# Substitutions in a minibinder against an HTH arsR-type protein

The target is an HTH arsR-type domain-containing protein from Planctomycetota.

Target sequence: MRLTTGKLDLLPDEAFESAAECLKVMAHPVRLKMVNILMQGEFAVHEIAEACQTNPNQACEHLRLLKGHGLLNSERRGRTVYYRVASPQLPGLIQCIQKNCEM

Starting binder: NEEEEEEAAAIFVVKAMLYMFKQQAEAEGEVSEETIEKLVKVYENVIEDYSKRQLRYEKRVLERQLKKGGYEPKEEKFIRKMIEVAEKRLQ

Predicted complex (target, then binder):
Amino acid sequence: MRLTTGKLDLLPDEAFESAAECLKVMAHPVRLKMVNILMQGEFAVHEIAEACQTNPNQACEHLRLLKGHGLLNSERRGRTVYYRVASPQLPGLIQCIQKNCEM
Amino acid sequence: NEEEEEEAAAIFVVKAMLYMFKQQAEAEGEVSEETIEKLVKVYENVIEDYSKRQLRYEKRVLERQLKKGGYEPKEEKFIRKMIEVAEKRLQ
């Protein structure tokens, strides 16, 4: 089970394990930047790589990992692959995490 | 730069863990020891493959939160348990 709302209800053990996997994947300096970019829209791999100032091979690896864990979806449009966040609720959840815990 | 990005990732993890604790507190009214143990296990899994450098960022962020204060006793306990997890990994 993945995070599906802006709130986490009382959760079964499987949901805690799923949350850990999602956090593990997102909590990487480069991947967090990519997620923050993709919260703003859909982008091609080269656009994401340029915005994150990372090389295209590393960008592909990170994006595939995020997609493999269900955080992103991709779509081929002609010869180009675009990425987007997998769930419309994900941006709101990330914003709640960032705003509700002052550091 | 690289240090800022690494610290931002640590801050995100700590914020996510505290957010999860607060959501369970709203759902339960009073967070059980079992829920605290499950959340600590989530944190253990999240930092499982961290380098010592990343663990030091985690510990620093957690200690800053604890020093800031203002937490309910069980939330403070949760923060202290996360610090213990990071410290064990640094040894």

All structures and binding effects described here are computed predictions, not laboratory measurements.

## Design 1: arginine in place of Ala8, methionine in place of Lys15, asparagine in place of Val42, leucine in place of Lys68

How do these binder substitutions affect the starting design, our first template?

Result: The modelled interface deteriorates sharply, and no reliable pose emerges. In the template, Lys15 and Lys68 hydrogen-bond to backbone near the target's C-terminus, while Val42 rests on its Phe16 and Ala20. Methionine and leucine cannot make those side-chain bonds, and asparagine suits a nonpolar patch poorly, but no single cause is isolated.

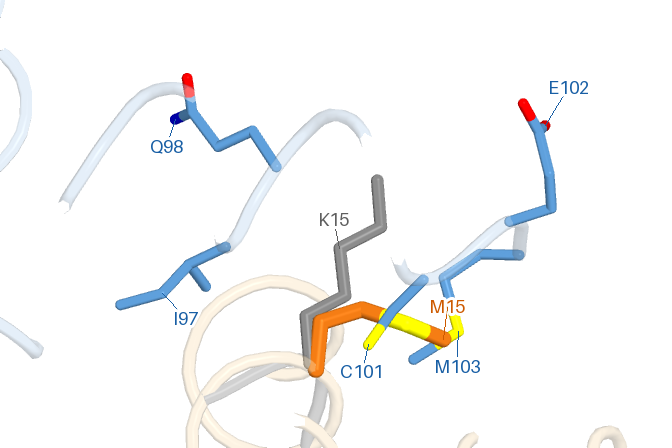
Methionine in place of Lys15, overlaid on the earlier pose near target Ile97, Gln98, Cys101 and Met103, with the old side chain gray, the new orange and target residues blue. These views use one predicted model apiece and draw its polar contacts as dashes; some don't hold up in repeat predictions, and the text doesn't count them.

## Design 2: lysine in place of Asn45

What does a positive charge do here in helix 2?

Result: The modelled interface improves, making this the template. Asn45 only grazed the target's Ala20 and Lys24. Lysine lies against Ala20 and forms a salt bridge with target Glu21, apparently outweighing repulsion from nearby Lys24.

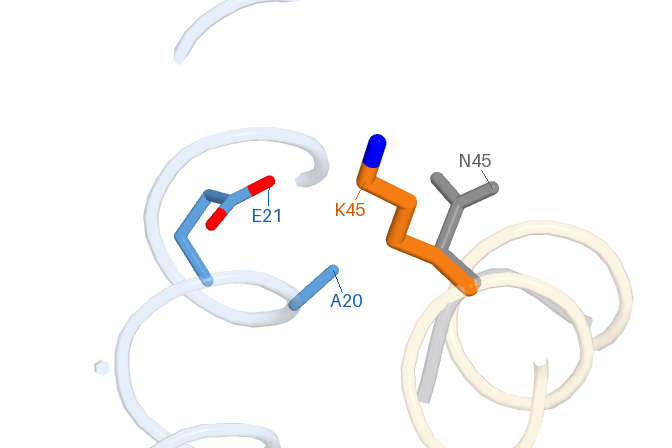
Lysine in place of Asn45, with target Ala20 and Glu21.

## Design 3: leucine in place of Phe12, isoleucine in place of Val13, arginine in place of Ala27, leucine in place of Val46

What follows from these changes to helices 1 and 2?

Result: The set is computed to be very unfavorable, leaving no dependable pose. Phe12 sat against the target's Met26, Leu32 and Ile97, and Val46 against its Ala20 and Leu23. Leucine may underfill the ring's space, though the other substitutions could also be responsible.

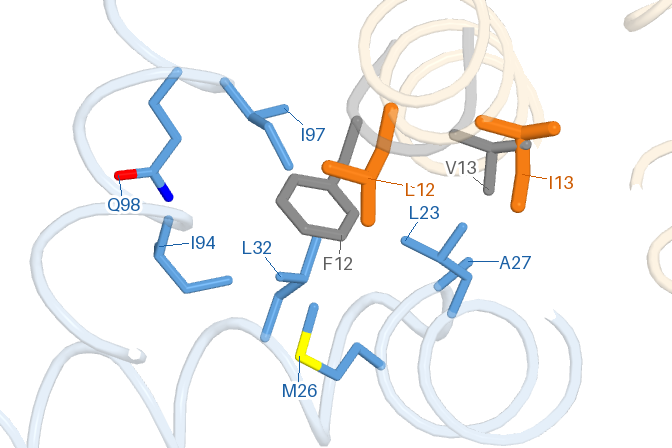
Leucine in place of Phe12 and isoleucine in place of Val13, with target Leu23, Met26, Ala27, Leu32 and Ile97.

## Design 4: isoleucine in place of Val14, alanine in place of Glu28

How does helix 1 respond?

Result: The modelled interface holds steady, and the template stays. Isoleucine touches target Met103 as valine did. Ala28 gives up glutamate's contact with target Leu10, while binder Phe12 picks up target Gln98, so small differences may cancel.

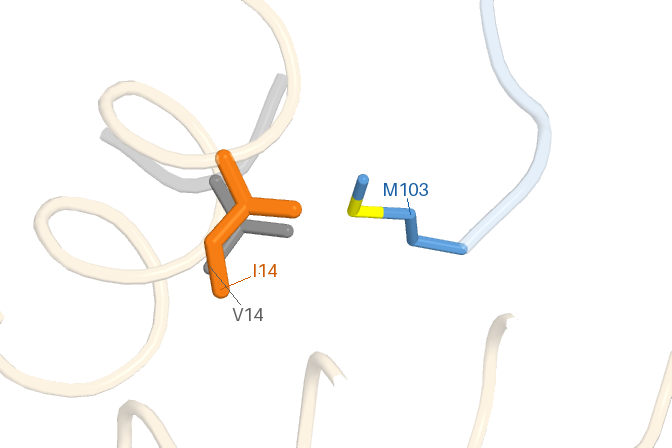
Isoleucine in place of Val14, with target Met103.

## Design 5: leucine in place of Met20, leucine in place of Lys38

What do leucines in helices 1 and 2 bring?

Result: The pair is computed to be strongly unfavorable. Leu38 meets the target's Leu3 and Phe16 but forfeits lysine's salt bridge to its Asp13. Leu20 only brushes target Leu23, which methionine pressed against. Either loss could matter.

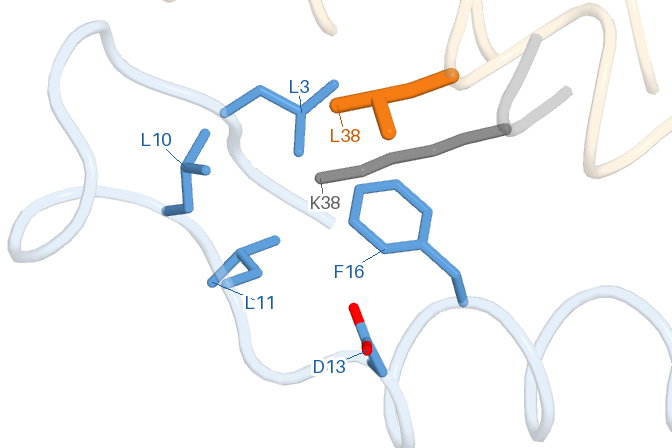
Leucine in place of Lys38, with target Leu3, Asp13 and Phe16.

## Design 6: aspartate in place of Ala9, methionine in place of Ala16, histidine in place of Ala27, isoleucine in place of Lys45

How does the template take these substitutions?

Result: The modelled interface deteriorates severely, with no trustworthy placement. Ala9 faced the target's Pro29, and Ala16 its Leu23 and Ile97, nonpolar surroundings where charge or bulk may fit badly. Isoleucine also cannot replace the Lys45 salt bridge. Their individual effects are unknown.

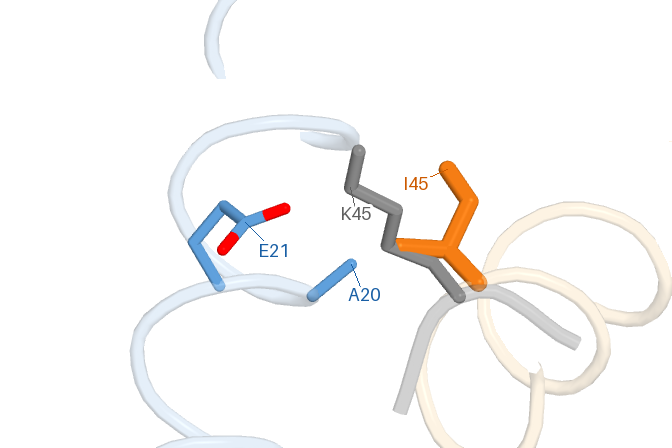
Isoleucine in place of Lys45, with target Ala20 and Glu21.

## Design 7: arginine in place of Lys15, isoleucine in place of Val46

What comes of these conservative exchanges?

Result: The pair is computed to be about neutral and is not kept. Arg15 retains contact with target Ile97 and the hydrogen bond to Gln98's backbone, but leaves Cys101 and Met103. Ile46 covers target Ala20 and Leu23 as valine did, so extra bulk seems tolerated there.

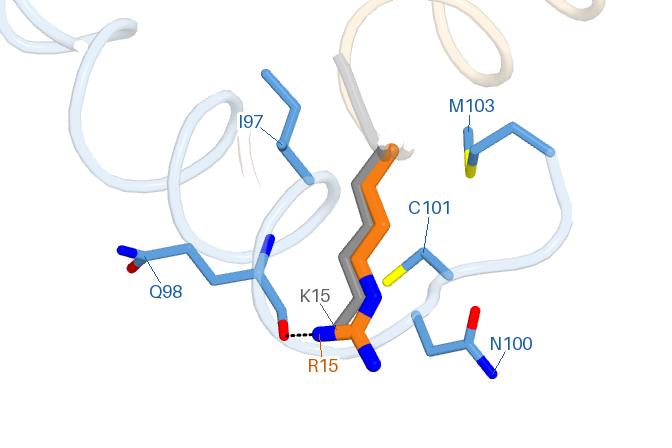
Arginine in place of Lys15, with target Ile97, Gln98, Cys101 and Met103.

## Design 8: methionine in place of Ala9, tyrosine in place of Ile11

How do larger side chains fare in helix 1?

Result: The modelled interface deteriorates. Met9 adds the target's Ala27 and His28 to its Pro29 contact, and Tyr11 adds target Cys101. However, binder Val14, Lys15 and Gln65 all lose target Met103, perhaps because tyrosine displaces it.

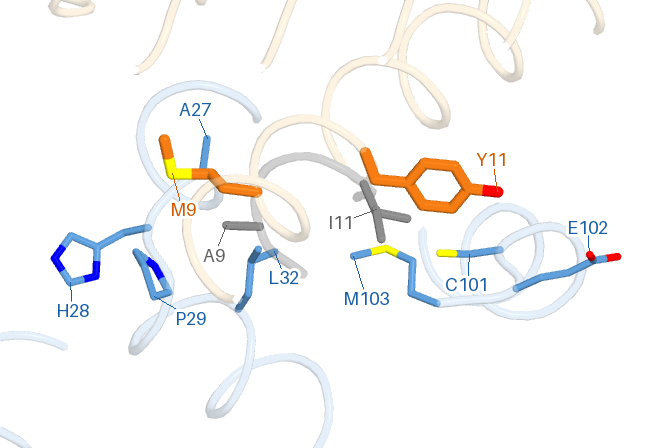
Methionine in place of Ala9 and tyrosine in place of Ile11, with target Ala27, His28, Pro29, Cys101 and Met103.

## Design 9: phenylalanine in place of Glu5, tyrosine in place of Val42

What do aromatic rings do in helices 1 and 2?

Result: Together they are computed to be highly unfavorable, and the pose becomes uncertain. Phe5 cannot reproduce glutamate's salt bridge with target Lys33. Tyrosine may be too large for valine's seat on target Phe16 and Ala20.

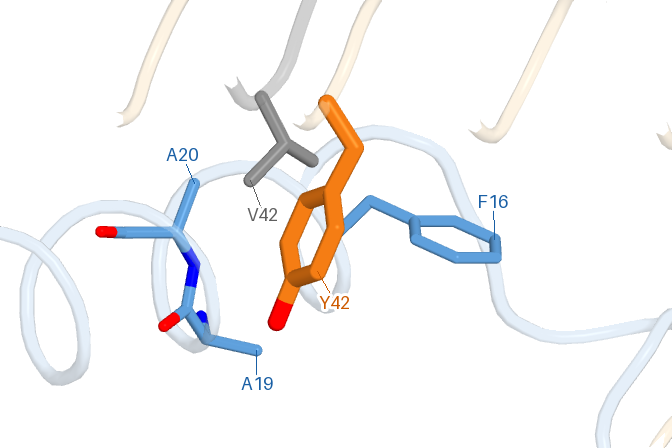
Tyrosine in place of Val42, with target Phe16, Ala19 and Ala20.

## Design 10: aspartate in place of Glu5, serine in place of Lys15

What is the effect of shorter side chains in helix 1?

Result: The modelled interface deteriorates. Asp5 preserves the salt bridge to target Lys33 and gains Pro29. Ser15 keeps only target Ile97, losing lysine's backbone hydrogen bonds, and binder Ala16 parts from Ile97. Serine is the likelier liability, though it is not isolated.

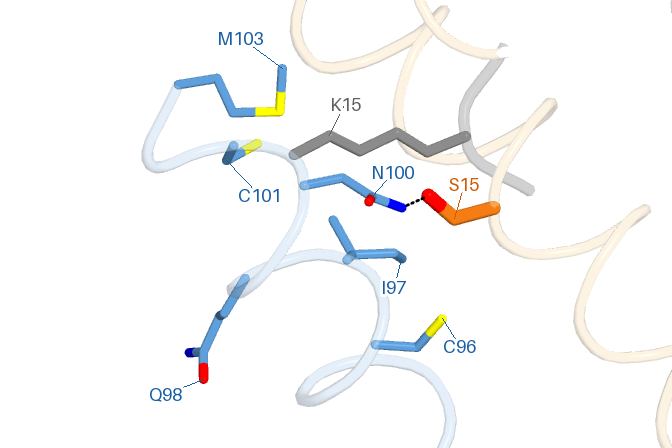
Serine in place of Lys15, with target Ile97, Gln98, Cys101 and Met103.

## Design 11: aspartate in place of Glu5, valine in place of Met17

How does Asp5 fare with a different partner?

Result: The combination is computed to be favorable and becomes the template. Asp5 both packs and pairs with target Lys33. Met17 hardly reached target Leu23, and valine makes no lasting target contact, but binder Met20 now meets target Phe16. A subtle repacking is plausible, with neither substitution separately credited.

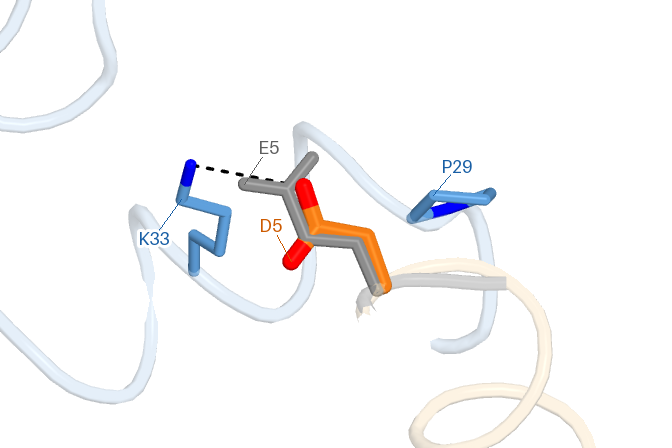
Aspartate in place of Glu5, with target Pro29 and Lys33.

## Design 12: valine in place of Glu28, isoleucine in place of Lys38, lysine in place of Val61, phenylalanine in place of Gln65

What follows from these changes across helices 1 to 3?

Result: The modelled interface deteriorates greatly. Ile38 keeps target Phe16 but, like leucine earlier, cannot pair with Asp13. Val28 and Lys61 make no stable target contacts. Phe65 shifts from target Met103 to Cys101, and binder Ile11, Val14 and Lys15 lose Met103 too. Several losses may add up.

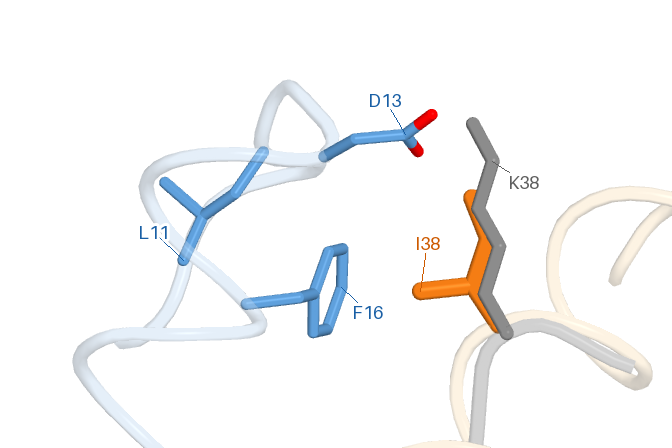
Isoleucine in place of Lys38, with target Leu11, Asp13 and Phe16.

## Design 13: glycine in place of Ala27, tyrosine in place of Leu39, glutamate in place of Lys45, arginine in place of Lys68

How does this set, which includes a charge reversal, perform?

Result: It is computed to be very unfavorable. Lys45, paired with target Glu17 in this template, gives way to a glutamate that acidic neighbors probably repel. Tyr39 still touches target Phe16, Arg68 loses the backbone bond to target Glu102, and glycine may loosen helix 1. The blame cannot be divided.

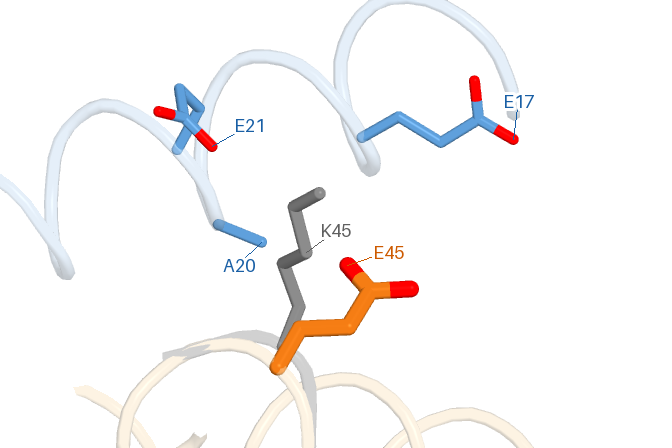
Glutamate in place of Lys45, with target Glu17, Ala20 and Glu21.

## Design 14: valine in place of Ala9, lysine in place of Glu84

What do these changes to helices 1 and 4 do?

Result: The modelled interface is essentially unchanged, so the template remains. Val9 spreads from target Pro29 onto Ala27 and His28, while binder Met20 loses target Phe16, possibly offsetting that gain. Neither residue at position 84 engages the target consistently.

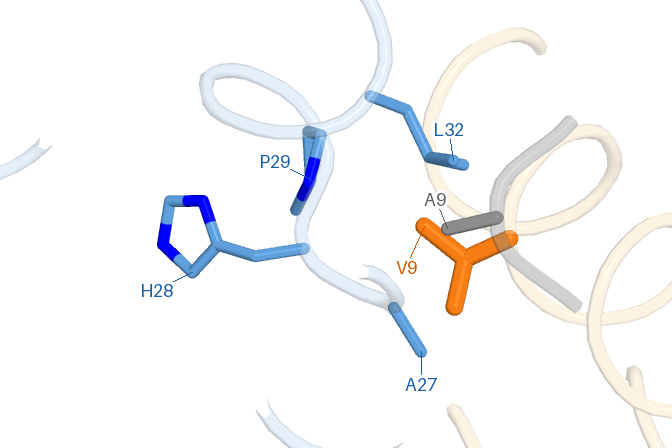
Valine in place of Ala9, with target Ala27, His28 and Pro29.

## Design 15: valine in place of Ala9, phenylalanine in place of Tyr19, valine in place of Gln24, asparagine in place of Glu58

How does Val9 fare in this company?

Result: The set is computed to be roughly neutral and is not adopted. Val9 repeats its contacts. Phe19 keeps the target's Leu93, Cys96 and Ile97 but loses Asn100, suggesting the ring matters more than the hydroxyl. Val24 finds target Leu8, and position 58 stays outside the interface.

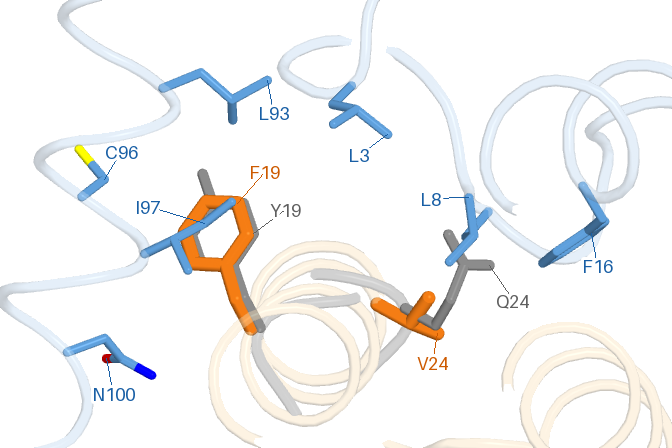
Phenylalanine in place of Tyr19 and valine in place of Gln24, with target Leu8, Leu93, Cys96, Ile97 and Asn100.

## Design 16: valine in place of Ala9, glutamine in place of Lys15, glutamine in place of Glu28, isoleucine in place of Val46

What happens when Val9 and Ile46 join these glutamines?

Result: The modelled interface improves, and all four substitutions enter the template. Val9 again spans target Ala27 to Pro29, Ile46 keeps target Ala20 and Leu23, and binder Tyr19 gains target Gly92. Yet Gln15 retains only target Ile97, Gln28 leaves target Leu10, and Asp5 loses its salt bridge. The contacts do not clearly explain the gain. Since glutamine sheds the same bonds as serine, their loss alone probably does not explain Design 10.

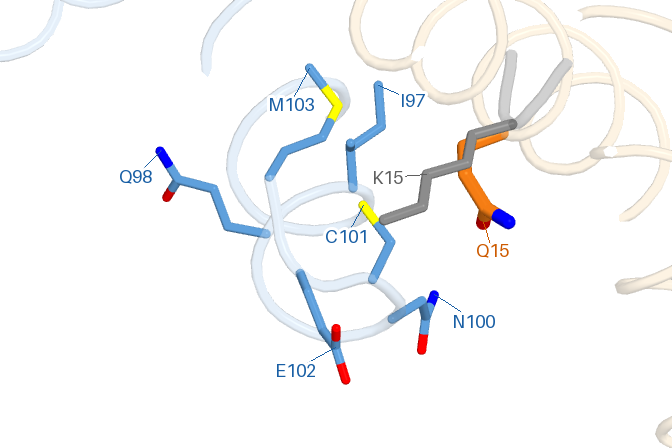
Glutamine in place of Lys15, with target Ile97, Gln98, Cys101 and Met103.

## Design 17: glutamine in place of Val9, lysine in place of Gln28

How does the new template respond at these helix 1 positions?

Result: The pair is computed to be unfavorable. Gln9 hydrogen-bonds to the backbone of target Ala27 but abandons His28 and Pro29. Lys28 touches target Asp9 without forming a salt bridge. The new polar contact may not repay the lost packing.

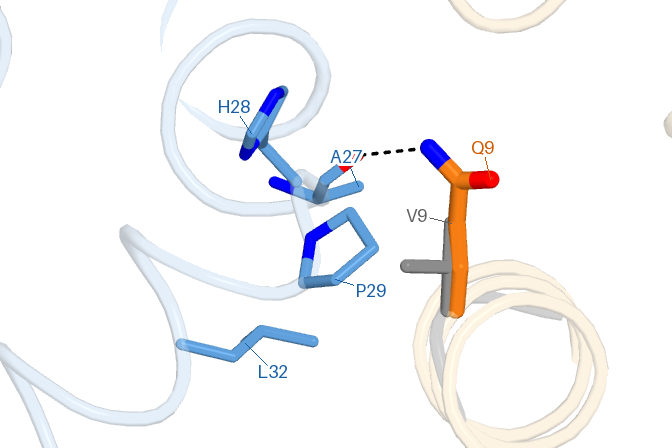
Glutamine in place of Val9, with target Ala27, His28 and Pro29.

## Design 18: arginine in place of Lys22

What does exchanging these basic residues in helix 1 do?

Result: The modelled interface is about the same, and the template stands. Both side chains merely skim target Asn100, consistent with a peripheral position.

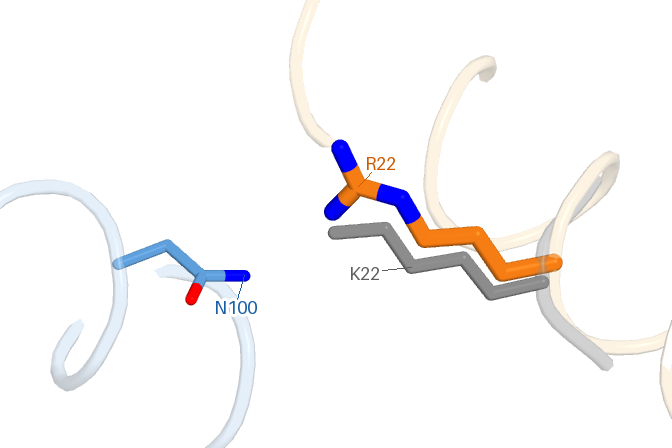
Arginine in place of Lys22, with target Asn100.

## The overall best design

Design 16 is the best, with a confidently modelled interface computed to be far more favorable than the starting one. It carries Asp5, Val9, Gln15, Val17, Gln28, Lys45 and Ile46.

Final binder: NEEEDEEAVAIFVVQAVLYMFKQQAEAQGEVSEETIEKLVKVYEKIIEDYSKRQLRYEKRVLERQLKKGGYEPKEEKFIRKMIEVAEKRLQ

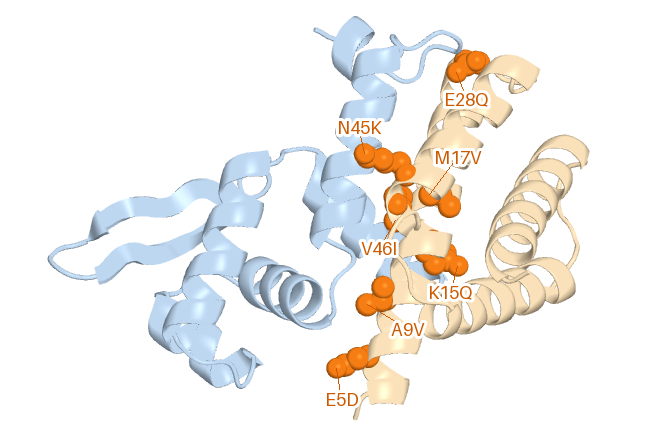
The final complex, with the target pale blue, the binder pale orange and side chains that differ from the start as orange spheres.

## What this target wants from a binder

The predictions favor nonpolar packing from helices 1 and 2. In helix 1, Phe12 sits among the target's Leu23, Met26, Ala27, Leu32 and Ile97, small Ala16 meets its Leu23, and an aromatic residue at 19 covers its Leu93 and Cys96. Compact Val9 suits target Ala27 to Pro29. In helix 2, Leu39, Val42 and Ile46 cover target Phe16, Ala20 and Leu23.

Around this core, the predictions favor complementary charges: Lys38 opposite target Asp13, and the unvaried Glu48 and Asp49 opposite target Lys24. Lysine at 45, near target Glu17 and Glu21, is the only gain traced to a single substitution, although the final model retains only its Ala20 contact.

The predictions argue against removing the positive charge at 38 or 45, shrinking Phe12, placing polar or bulky residues at 42, and crowding target Met103. These cautions come from combined substitutions, so each remains an inference.